# Designing a minibinder for the Blr5530 protein

The target is the Blr5530 protein from Hyphomicrobiales.

Target sequence: MLDVSKATAVGANIRQARIAKGLTLDQLARQSDLTRGYISLVERNLKIPSLAALLRMAAALEVNVANFFDPNAEPAPRYTLFRREGGNVPLFQDTFGVVPLATGRTRKMMEPFLLSPPHKSATRASHAGEELLFVINGKIAIKLDGEELVLGKGDCLYFSGETPHEVRSLGRQKAEVLVVVAQNATT

Starting binder: MSLEELEYAFEKIFDKQDEAFLDSLIELAEEFGIDRETAAAIYEFFNKWYEKFQNSFFEFIRSQ

Modelled complex:
Amino acid sequence: MLDVSKATAVGANIRQARIAKGLTLDQLARQSDLTRGYISLVERNLKIPSLAALLRMAAALEVNVANFFDPNAEPAPRYTLFRREGGNVPLFQDTFGVVPLATGRTRKMMEPFLLSPPHKSATRASHAGEELLFVINGKIAIKLDGEELVLGKGDCLYFSGETPHEVRSLGRQKAEVLVVVAQNATT
Amino acid sequence: MSLEELEYAFEKIFDKQDEAFLDSLIELAEEFGIDRETAAAIYEFFNKWYEKFQNSFFEFIRSQ
């Protein structure tokens, strides 16, 4: 089950980051290539943001995307353990299809997520950095710069996030995908 | 005050109006059991016209 208080915190954390940077909704919309209305709904938890939207807002706000999940993260220990069963990683059916991994750490070079792509094409994504997709379960179609690739369980795709891409689940059930996004060192 | 500074100030005013509308809409949704999807659709209808108003307002400001 999705933790409603955590989902509420994400929208509020985005808003706080925007206010802290002194940006209006219009300014953030222009800088993130999203609409004003979409951002407003996301900030108030009336619309669930896609991973691509989170990454674009984080880039525009010049913050690590993990700050939307944990704005008060401590300096990184030697390791952080996330446990799926009975632990601090929620199940896909309990989230909005984007499950952050390695929250609570600062200065990460990699942002790992579990993603459950929708069956309909999501918003076309384009962002700085590099991206790795690894299919844990099911099948996906990914459209990369006009070319469509089908990936199944165990397949891995590595590409530049700047390449326009759209990901959707194939089959009856939504796929489960590990996504790692690596930002340039200057972030 | 530069034109850019004036536009920023009005954008902040419009953000406050947006927040006030959403505050009221959320209260209504809770009171009458309106679900999240329906509340979002109501906001999207409001925002469609509100954006047109804002664009016209900024065109007016720039023409002064």
């Amino acid at each position: 089950m999705l933790d409603v208080s955590k989902a509420t915190a994400v929208g509020a954390n985005i808003r706080q980051a925007r206010i802290a940077k002194g940006l209006t909704l219009d300014q953030l919309a222009r800088q993130s290539d999203l609409t004003r209305g979409y951002i407003s709904l996301v900030e108030r938890n009336l619309k669930i943001p896609s991973l691509a939207a989170l990454l674009r807002m984080a880039a525009a706000l010049e913050v690590n995307v993990a700050n939307f999940f944990d704005p008060n993260a401590e300096p990184a220990p030697r390791y952080t353990l996330f446990r799926r069963e009975g632990g601090n990683v929620p199940l896909f059916q309990d989230t909005f299809g984007v499950v952050p991994l390695a929250t609570g750490r600062t200065r990460k070079m990699m942002e790992p997520f579990l993603l459950s792509p929708p069956h309909k094409s999501a918003t076309r994504a384009s962002h700085a950095g590099e991206e790795l997709l690894f299919v844990i379960n099911g099948k996906i179609a990914i459209k990369l710069d006009g070319e469509e690739l089908v990936l199944g369980k165990g397949d891995c795709l590595y590409f530049s996030g700047e390449t326009p891409h759209e990901v959707r689940s194939l089959g009856r059930q939504k796929a489960e995908v590990l996504v790692v996004v690596a930002q340039n060192a200057t972030t | 005050m530069s034109l850019e500074e004036l536009e920023y100030a009005f954008e902040k005013i419009f953000d406050k109006q947006d927040e006030a509308f959403l505050d009221s809409l959320i209260e209504l949704a809770e009171e009458f059991g309106i679900d999240r999807e329906t509340a979002a659709a109501i906001y999207e209808f409001f925002n469609k016209w509100y954006e047109k108003f804002q664009n016209s307002f900024f065109e007016f400001i720039r023409s002064q």

All structures and outcomes here are computed, with no binding measurements behind them.

## Y50L

Would Y50L make the starting binder's predicted binding worse or better?

Result: Better. Y50, in the binder's second helix, has no steady target contact, while leucine just brushes target R36. Binder D18 also comes to rest against target L25. The smaller side chain may let the helices settle more closely, though these contacts explain little. This variant becomes the incumbent, the best design so far.

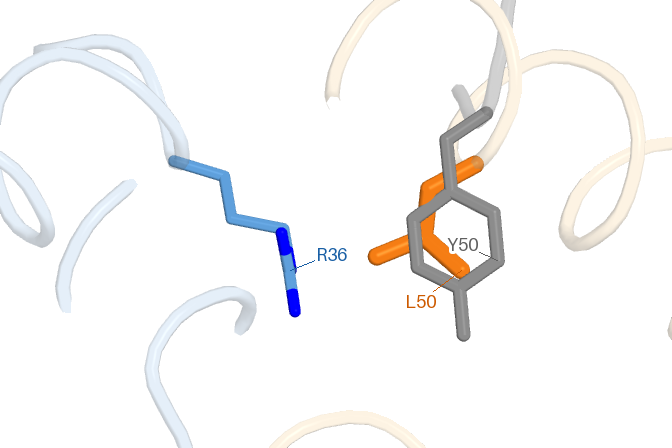
Y50L near target R36, with the old side chain gray, the new one orange and target residues blue. Dashes in these pictures mark polar contacts in a single prediction; a bond that most other predictions lack is treated as absent in the text.

## D15S/I26L/E44Y

Does predicted binding rise after D15S/I26L/E44Y?

Result: No, it falls steeply, and no reliable complex emerges. In the incumbent's first helix, D15 forms salt bridges with target R18 and R36 and hydrogen-bonds to the target's L25 backbone. Binder I26 rests on target R44, and binder E44 meets target L41 and K47. Serine cannot supply the aspartate's charge, a plausible cause, but no mutation is isolated.

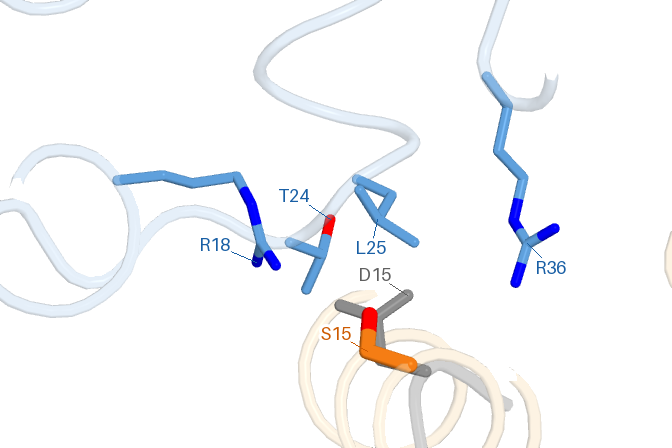
D15S laid onto the earlier pose, with target R18, T24, L25 and R36.

## D15V/E44P

Claim: D15V/E44P is a better predicted binder than the incumbent. Agree or disagree?

Result: Disagree; it is far worse, with no dependable docking. Valine offers neither the charge nor the side-chain hydrogen bonding of binder D15, and proline at 44 may distort the second helix. Either could be responsible.

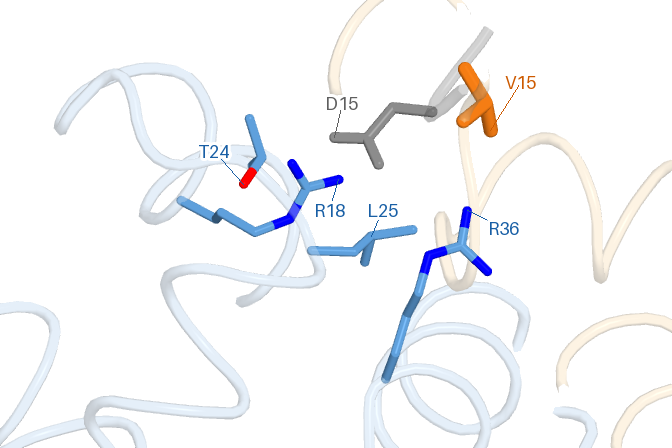
D15V laid onto the earlier pose, with target R18, T24, L25 and R36.

## Y43D

Is Y43D bad news for predicted binding?

Result: Yes, it suffers badly, and the binder's placement becomes uncertain. Y43, in the binder's second helix, covers target G37, S40 and L41 and hydrogen-bonds to that serine. Glycine leaves room for a broad ring. Aspartate probably fails to fill that space and puts a charge beside a hydrophobic leucine.

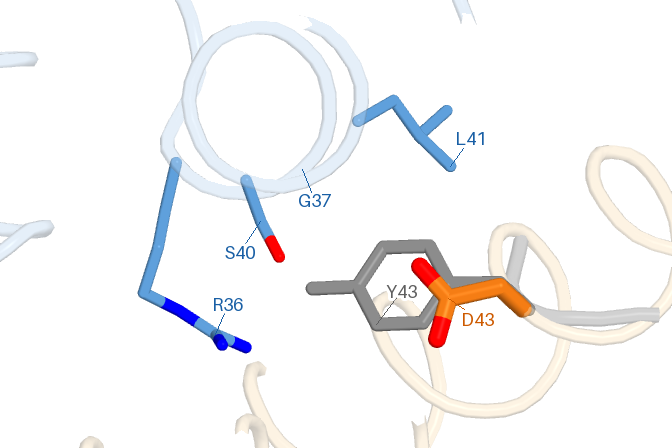
Y43D beside target R36, G37, S40 and L41.

## D18E

Is D18E a predicted upgrade?

Result: No, a large downgrade, with no trustworthy bound arrangement. D18, in the binder's first helix, lies against target L25 and R36, forms a salt bridge with the arginine and hydrogen-bonds to target S40. Glutamate keeps the charge but adds a carbon, so this site appears to need the shorter reach.

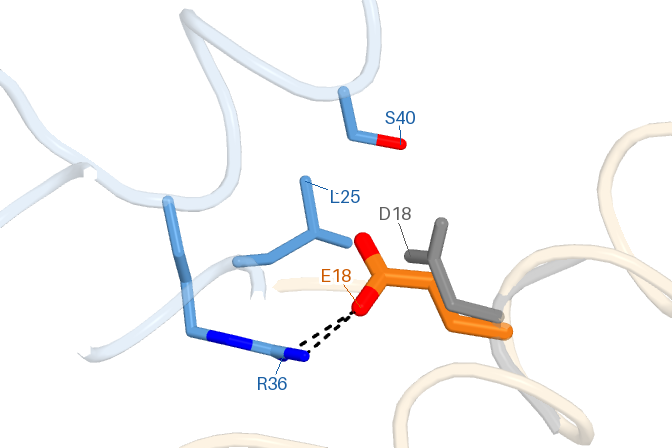
D18E among target L25, R36 and S40.

## K12L

If the binder carried K12L, would its predicted binding get stronger?

Result: No, it would weaken sharply, leaving no convincing complex. K12, in the binder's first helix, only grazes target T24, so its contacts do not explain a loss this large.

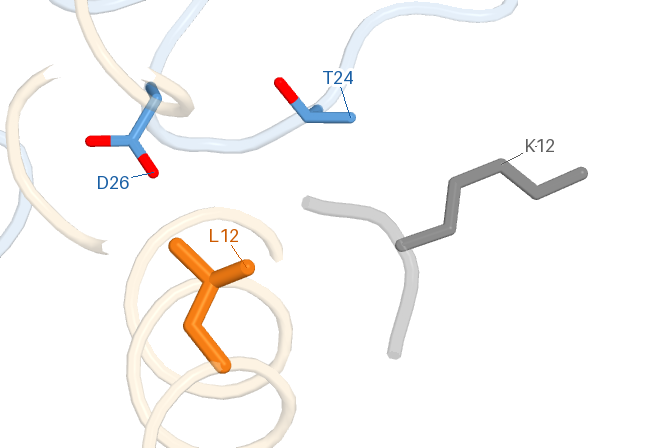
K12L laid onto the earlier pose, with target T24 and D26.

## E44M

Would E44M leave modelled binding worse or better?

Result: Neither; it is about the same. Binder E44 leans on target L41 and forms a salt bridge with target K47. Methionine gives up the bridge, keeps the leucine contact and reaches target G37. Added nonpolar contact may offset the lost pairing, or the bridge may matter little. The incumbent stays.

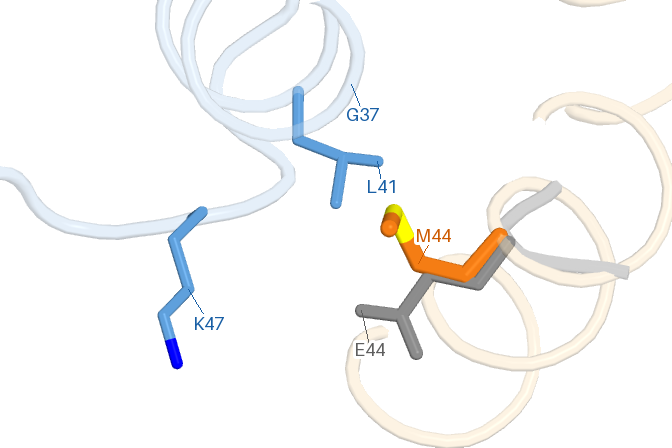
E44M with target G37, L41 and K47.

## D35N/R36K/E44N

Does computed binding go up after D35N/R36K/E44N?

Result: No, it drops a long way, and the docking is unreliable. In the incumbent, loop residue D35 skims target L2, second-helix R36 lies against target L2 and L46, and E44 meets target L41 and K47. The variant removes two negative charges and shortens the side chains at 36 and 44, but the cause cannot be singled out.

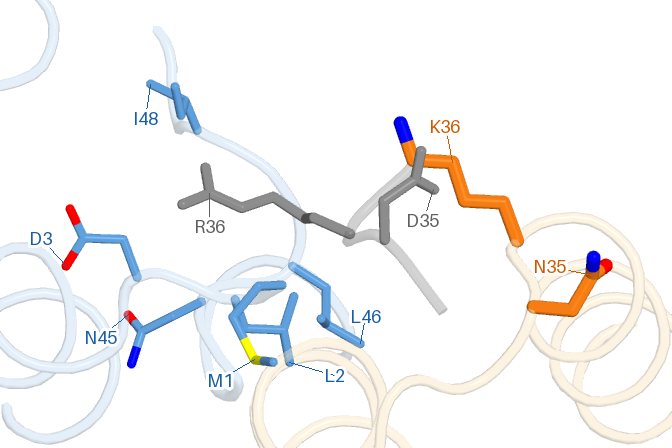
R36K and D35N laid onto the earlier pose, with target residues including L2, N45 and L46.

## E19D/S56E

Claim: E19D/S56E beats the incumbent in predicted binding. Agree or disagree?

Result: Agree, it does better. E19, in the binder's first helix, forms a salt bridge with target R15, whereas aspartate pairs with both target R15 and R44. Binder position 56 has no steady target contact before or after. The shorter acid's fit between the arginines is the likelier explanation, though it is not tested alone. Both mutations join the incumbent.

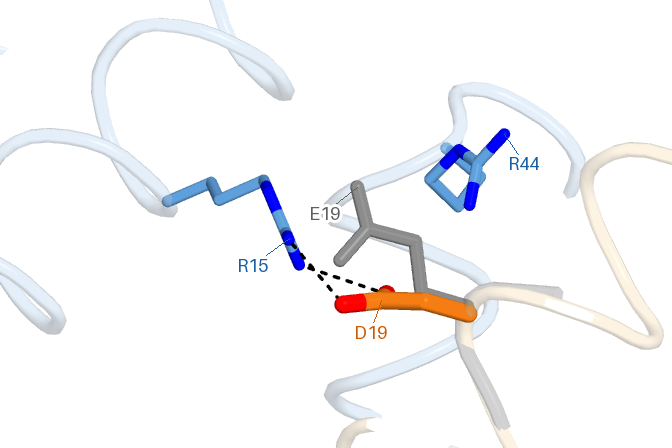
E19D with target R15 and R44.

## Y8S/L22H

Does Y8S/L22H spell trouble for predicted binding?

Result: Yes, it is far worse. In the binder's first helix, Y8 hydrogen-bonds to the target's G22 backbone and covers target T24 and Q27; serine makes only a hydrogen bond to Q27. Binder L22 rests on target R44, and histidine adds a hydrogen bond there.

That arginine also changes partners, gaining binder D18 and Y43 while losing binder D23 and I26, and binder D18 leaves target L25. Either the missing ring or this rearrangement could account for the decline.

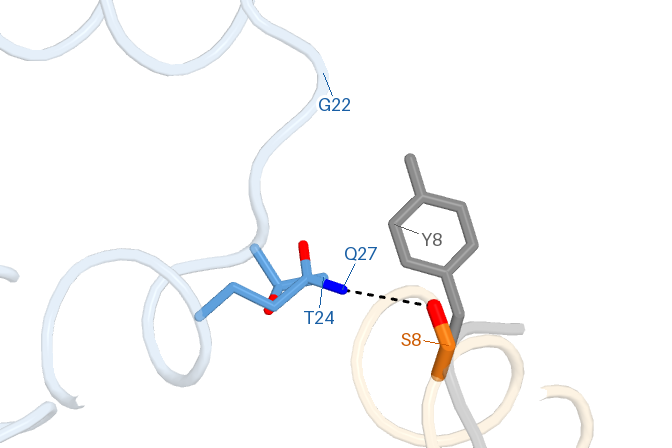
Y8S with target G22, T24 and Q27.

## A39Q/F45L/F57V

Is A39Q/F45L/F57V an upgrade in modelled binding?

Result: Yes, an upgrade. All three sit in the binder's second helix. A39 hardly reaches L46 in a target loop, while the longer glutamine lies against it. Binder positions 45 and 57 make no steady target contact either way. Binder Q54 gains a hydrogen bond to target D26, and binder I26 leaves target R44.

Better coverage of the target leucine may help, as may changes within the binder, so the credit stays with the set. All three are carried forward.

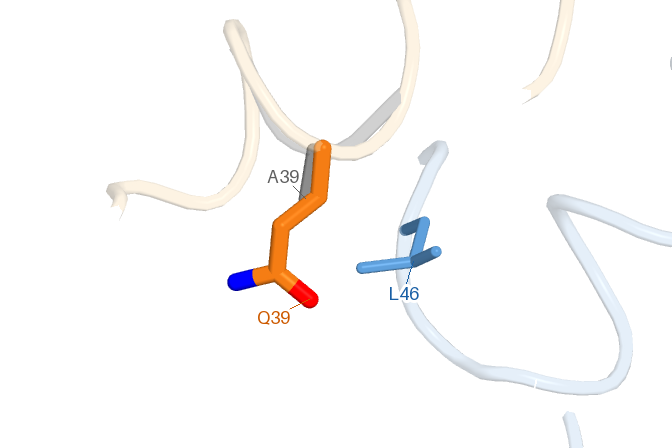
A39Q beside target L46.

## R36K/A40V/K52I

With R36K/A40V/K52I, would the binder be expected to hold on more strongly?

Result: No, binding would stay about the same. Like binder R36, lysine hydrogen-bonds to the target's N45 backbone and lies along target L46. Valine at 40 keeps alanine's contact with target L41 and adds target L46, while position 52 makes no steady contact. However, binder Y43 stops resting on target S40, and binder E44 leaves target L41. Gains and losses may cancel, and the incumbent stays.

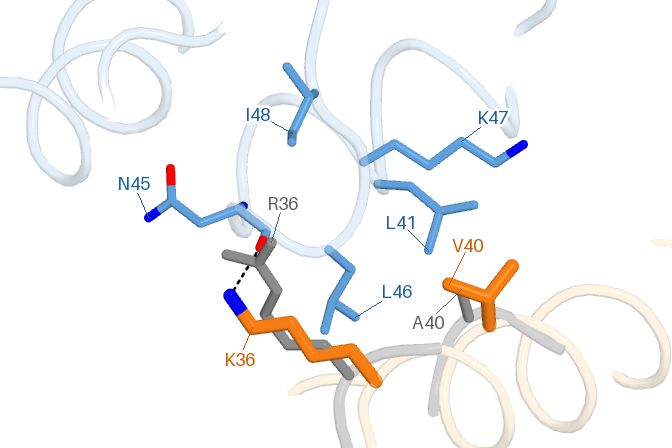
R36K and A40V with target residues including L41, N45 and L46.

## A9E/R36K/W49Y

Would A9E/R36K/W49Y make predicted binding worse or better?

Result: Neither; it is roughly level, and the incumbent is unchanged. Binder positions 9 and 49 have no steady target contact before or after. Lysine again reproduces the arginine's contacts with target N45 and L46. Either long, basic side chain seems to serve, which suggests that R36K alone does not explain the failure of D35N/R36K/E44N.

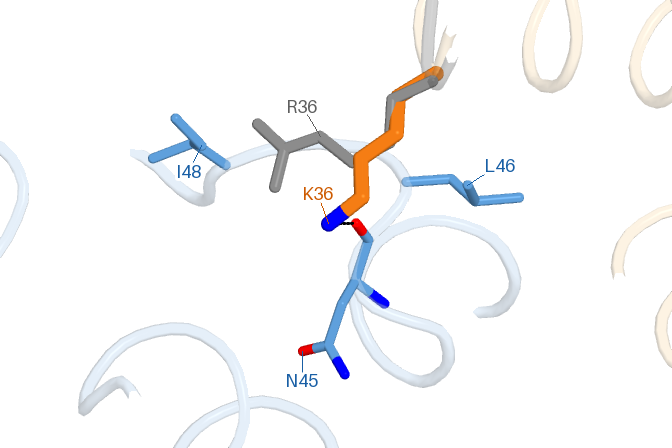
R36K with target N45, L46 and I48.

## A40V

Does predicted binding rise after A40V alone?

Result: No, it stays about flat. Valine extends binder position 40 from target L41 to target L46, but binder E44 again loses touch with that first leucine. The larger side chain appears to trade one contact for another. The incumbent keeps alanine.

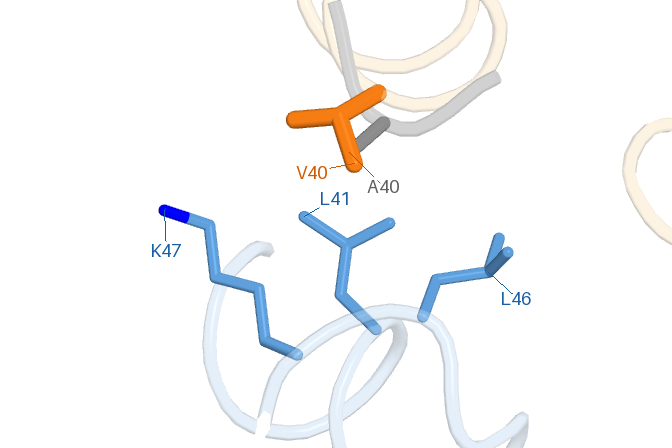
A40V with target L41, L46 and K47.

## K12A/E44Q/E51K

Claim: K12A/E44Q/E51K is expected to outdo the incumbent. Agree or disagree?

Result: Disagree; it does worse. In this incumbent, K12 rests on target T24 and E44 on target L41, and both replacements only graze those partners. Binder E51 lightly touches target R36 and G37, while lysine brushes target D26 instead. Looser contacts may contribute, as may a more positive binder facing an arginine-rich surface.

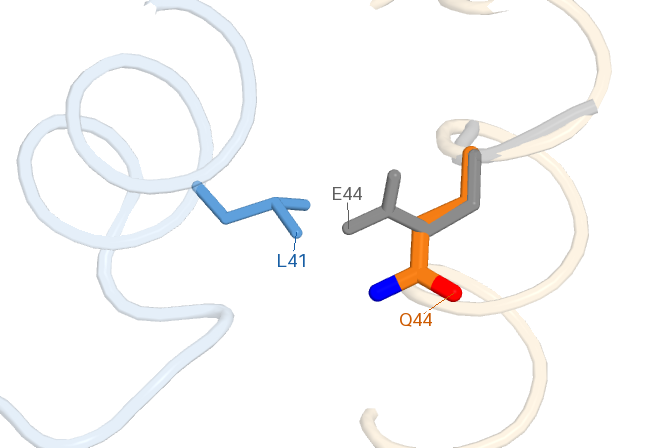
E44Q beside target L41.

## E11V/D19H/L50A

Is E11V/D19H/L50A bad news for computed binding?

Result: Yes, very bad, with no credible placement on the target. Binder E11, in the first helix, hydrogen-bonds to target T24 and forms a salt bridge with target R30, despite lying near the like-charged target D26. Binder D19 pairs with target R15 and R44, and binder L50 just reaches target R36. Removing both acids is a plausible cause, but the three effects are not separated.

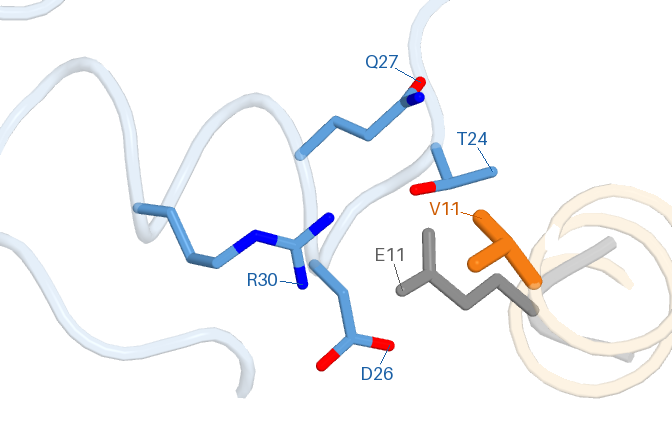
E11V laid onto the earlier pose, with target T24, D26, Q27 and R30.

## Q17F/N47D/Q54K

Does Q17F/N47D/Q54K count as a predicted upgrade?

Result: No, more of a sidegrade, so the incumbent stands. Binder position 17 has no steady contact either way. In the binder's second helix, N47D turns a hydrogen bond with target R36 into a salt bridge. Binder Q54 hydrogen-bonds to target D26 and R36; lysine pairs with the acid but brings positive charge near the arginine.

Binder E51 faces the reverse, pairing with target R36 while approaching target D26. Among other shifts, binder L50 settles against target R36 and binder E44 leaves target L41. With opposite target charges so close together, attraction and repulsion may balance.

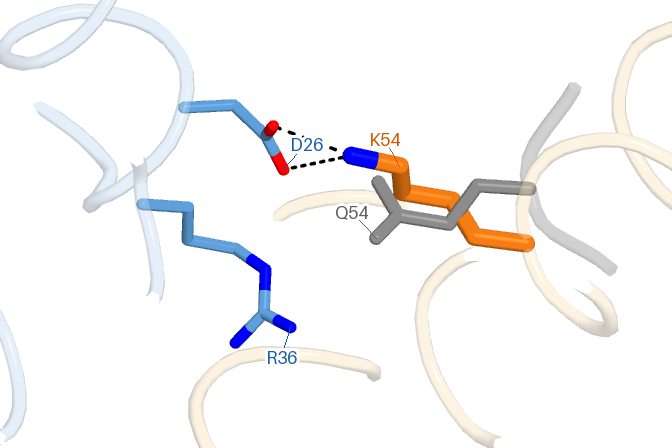
Q54K with target D26 and R36.

## S24G/N55K

If the binder carried S24G/N55K, would modelled binding strengthen?

Result: No, it would stay about the same. Neither binder position, 24 in the first helix or 55 in the second, steadily contacts the target before or after, which fits the lack of change. Neither mutation is kept.

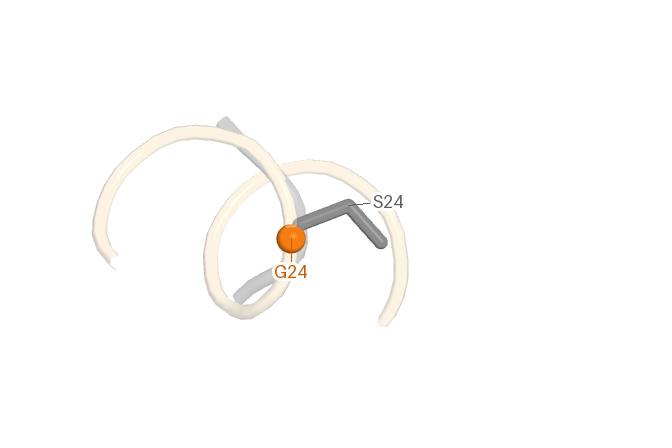
S24G, with no target residue close enough to be drawn.

## The best design

The best design carries E19D/A39Q/F45L/Y50L/S56E/F57V. Its predicted binding is far better than the starting binder's, and its interface is modelled with confidence.

Final binder: MSLEELEYAFEKIFDKQDDAFLDSLIELAEEFGIDRETQAAIYELFNKWLEKFQNEVFEFIRSQ

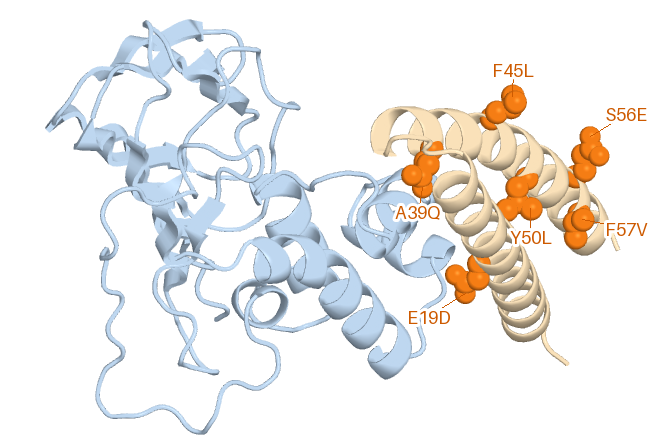
The whole final complex, with the target pale blue, the binder pale orange and side chains that differ from the start as orange spheres.

## What this target wants

The predictions favor a first helix whose acids meet the target's arginines: binder E11 with R30, D15 with R18, D18 with R36, D19 with R15 and R44, and D23 with R44. Length matters as well as charge. Aspartate is strongly preferred at binder position 18, and at 19 it reaches both partners. The best design also keeps Y8 and K12 against target T24, and L22 against target R44.

On the binder's second helix, the predictions favor the Y43 ring over target G37, S40 and L41, and leucine over tyrosine at 50. Target L46 is covered by binder Q39 and a long, basic side chain at 36. Alanine or valine serves at binder position 40, and glutamate or methionine at 44. Neutral N47 and Q54 supply hydrogen bonds around target R36 and D26, where a variant with added charges shows no predicted gain.

The clearest mutations to avoid are Y43D, D18E and K12L, each very costly on its own in the predictions. Removing the acids at binder positions 11, 15 or 19, or changing Y8 and L22, also looks risky, though that evidence comes only from combined mutations.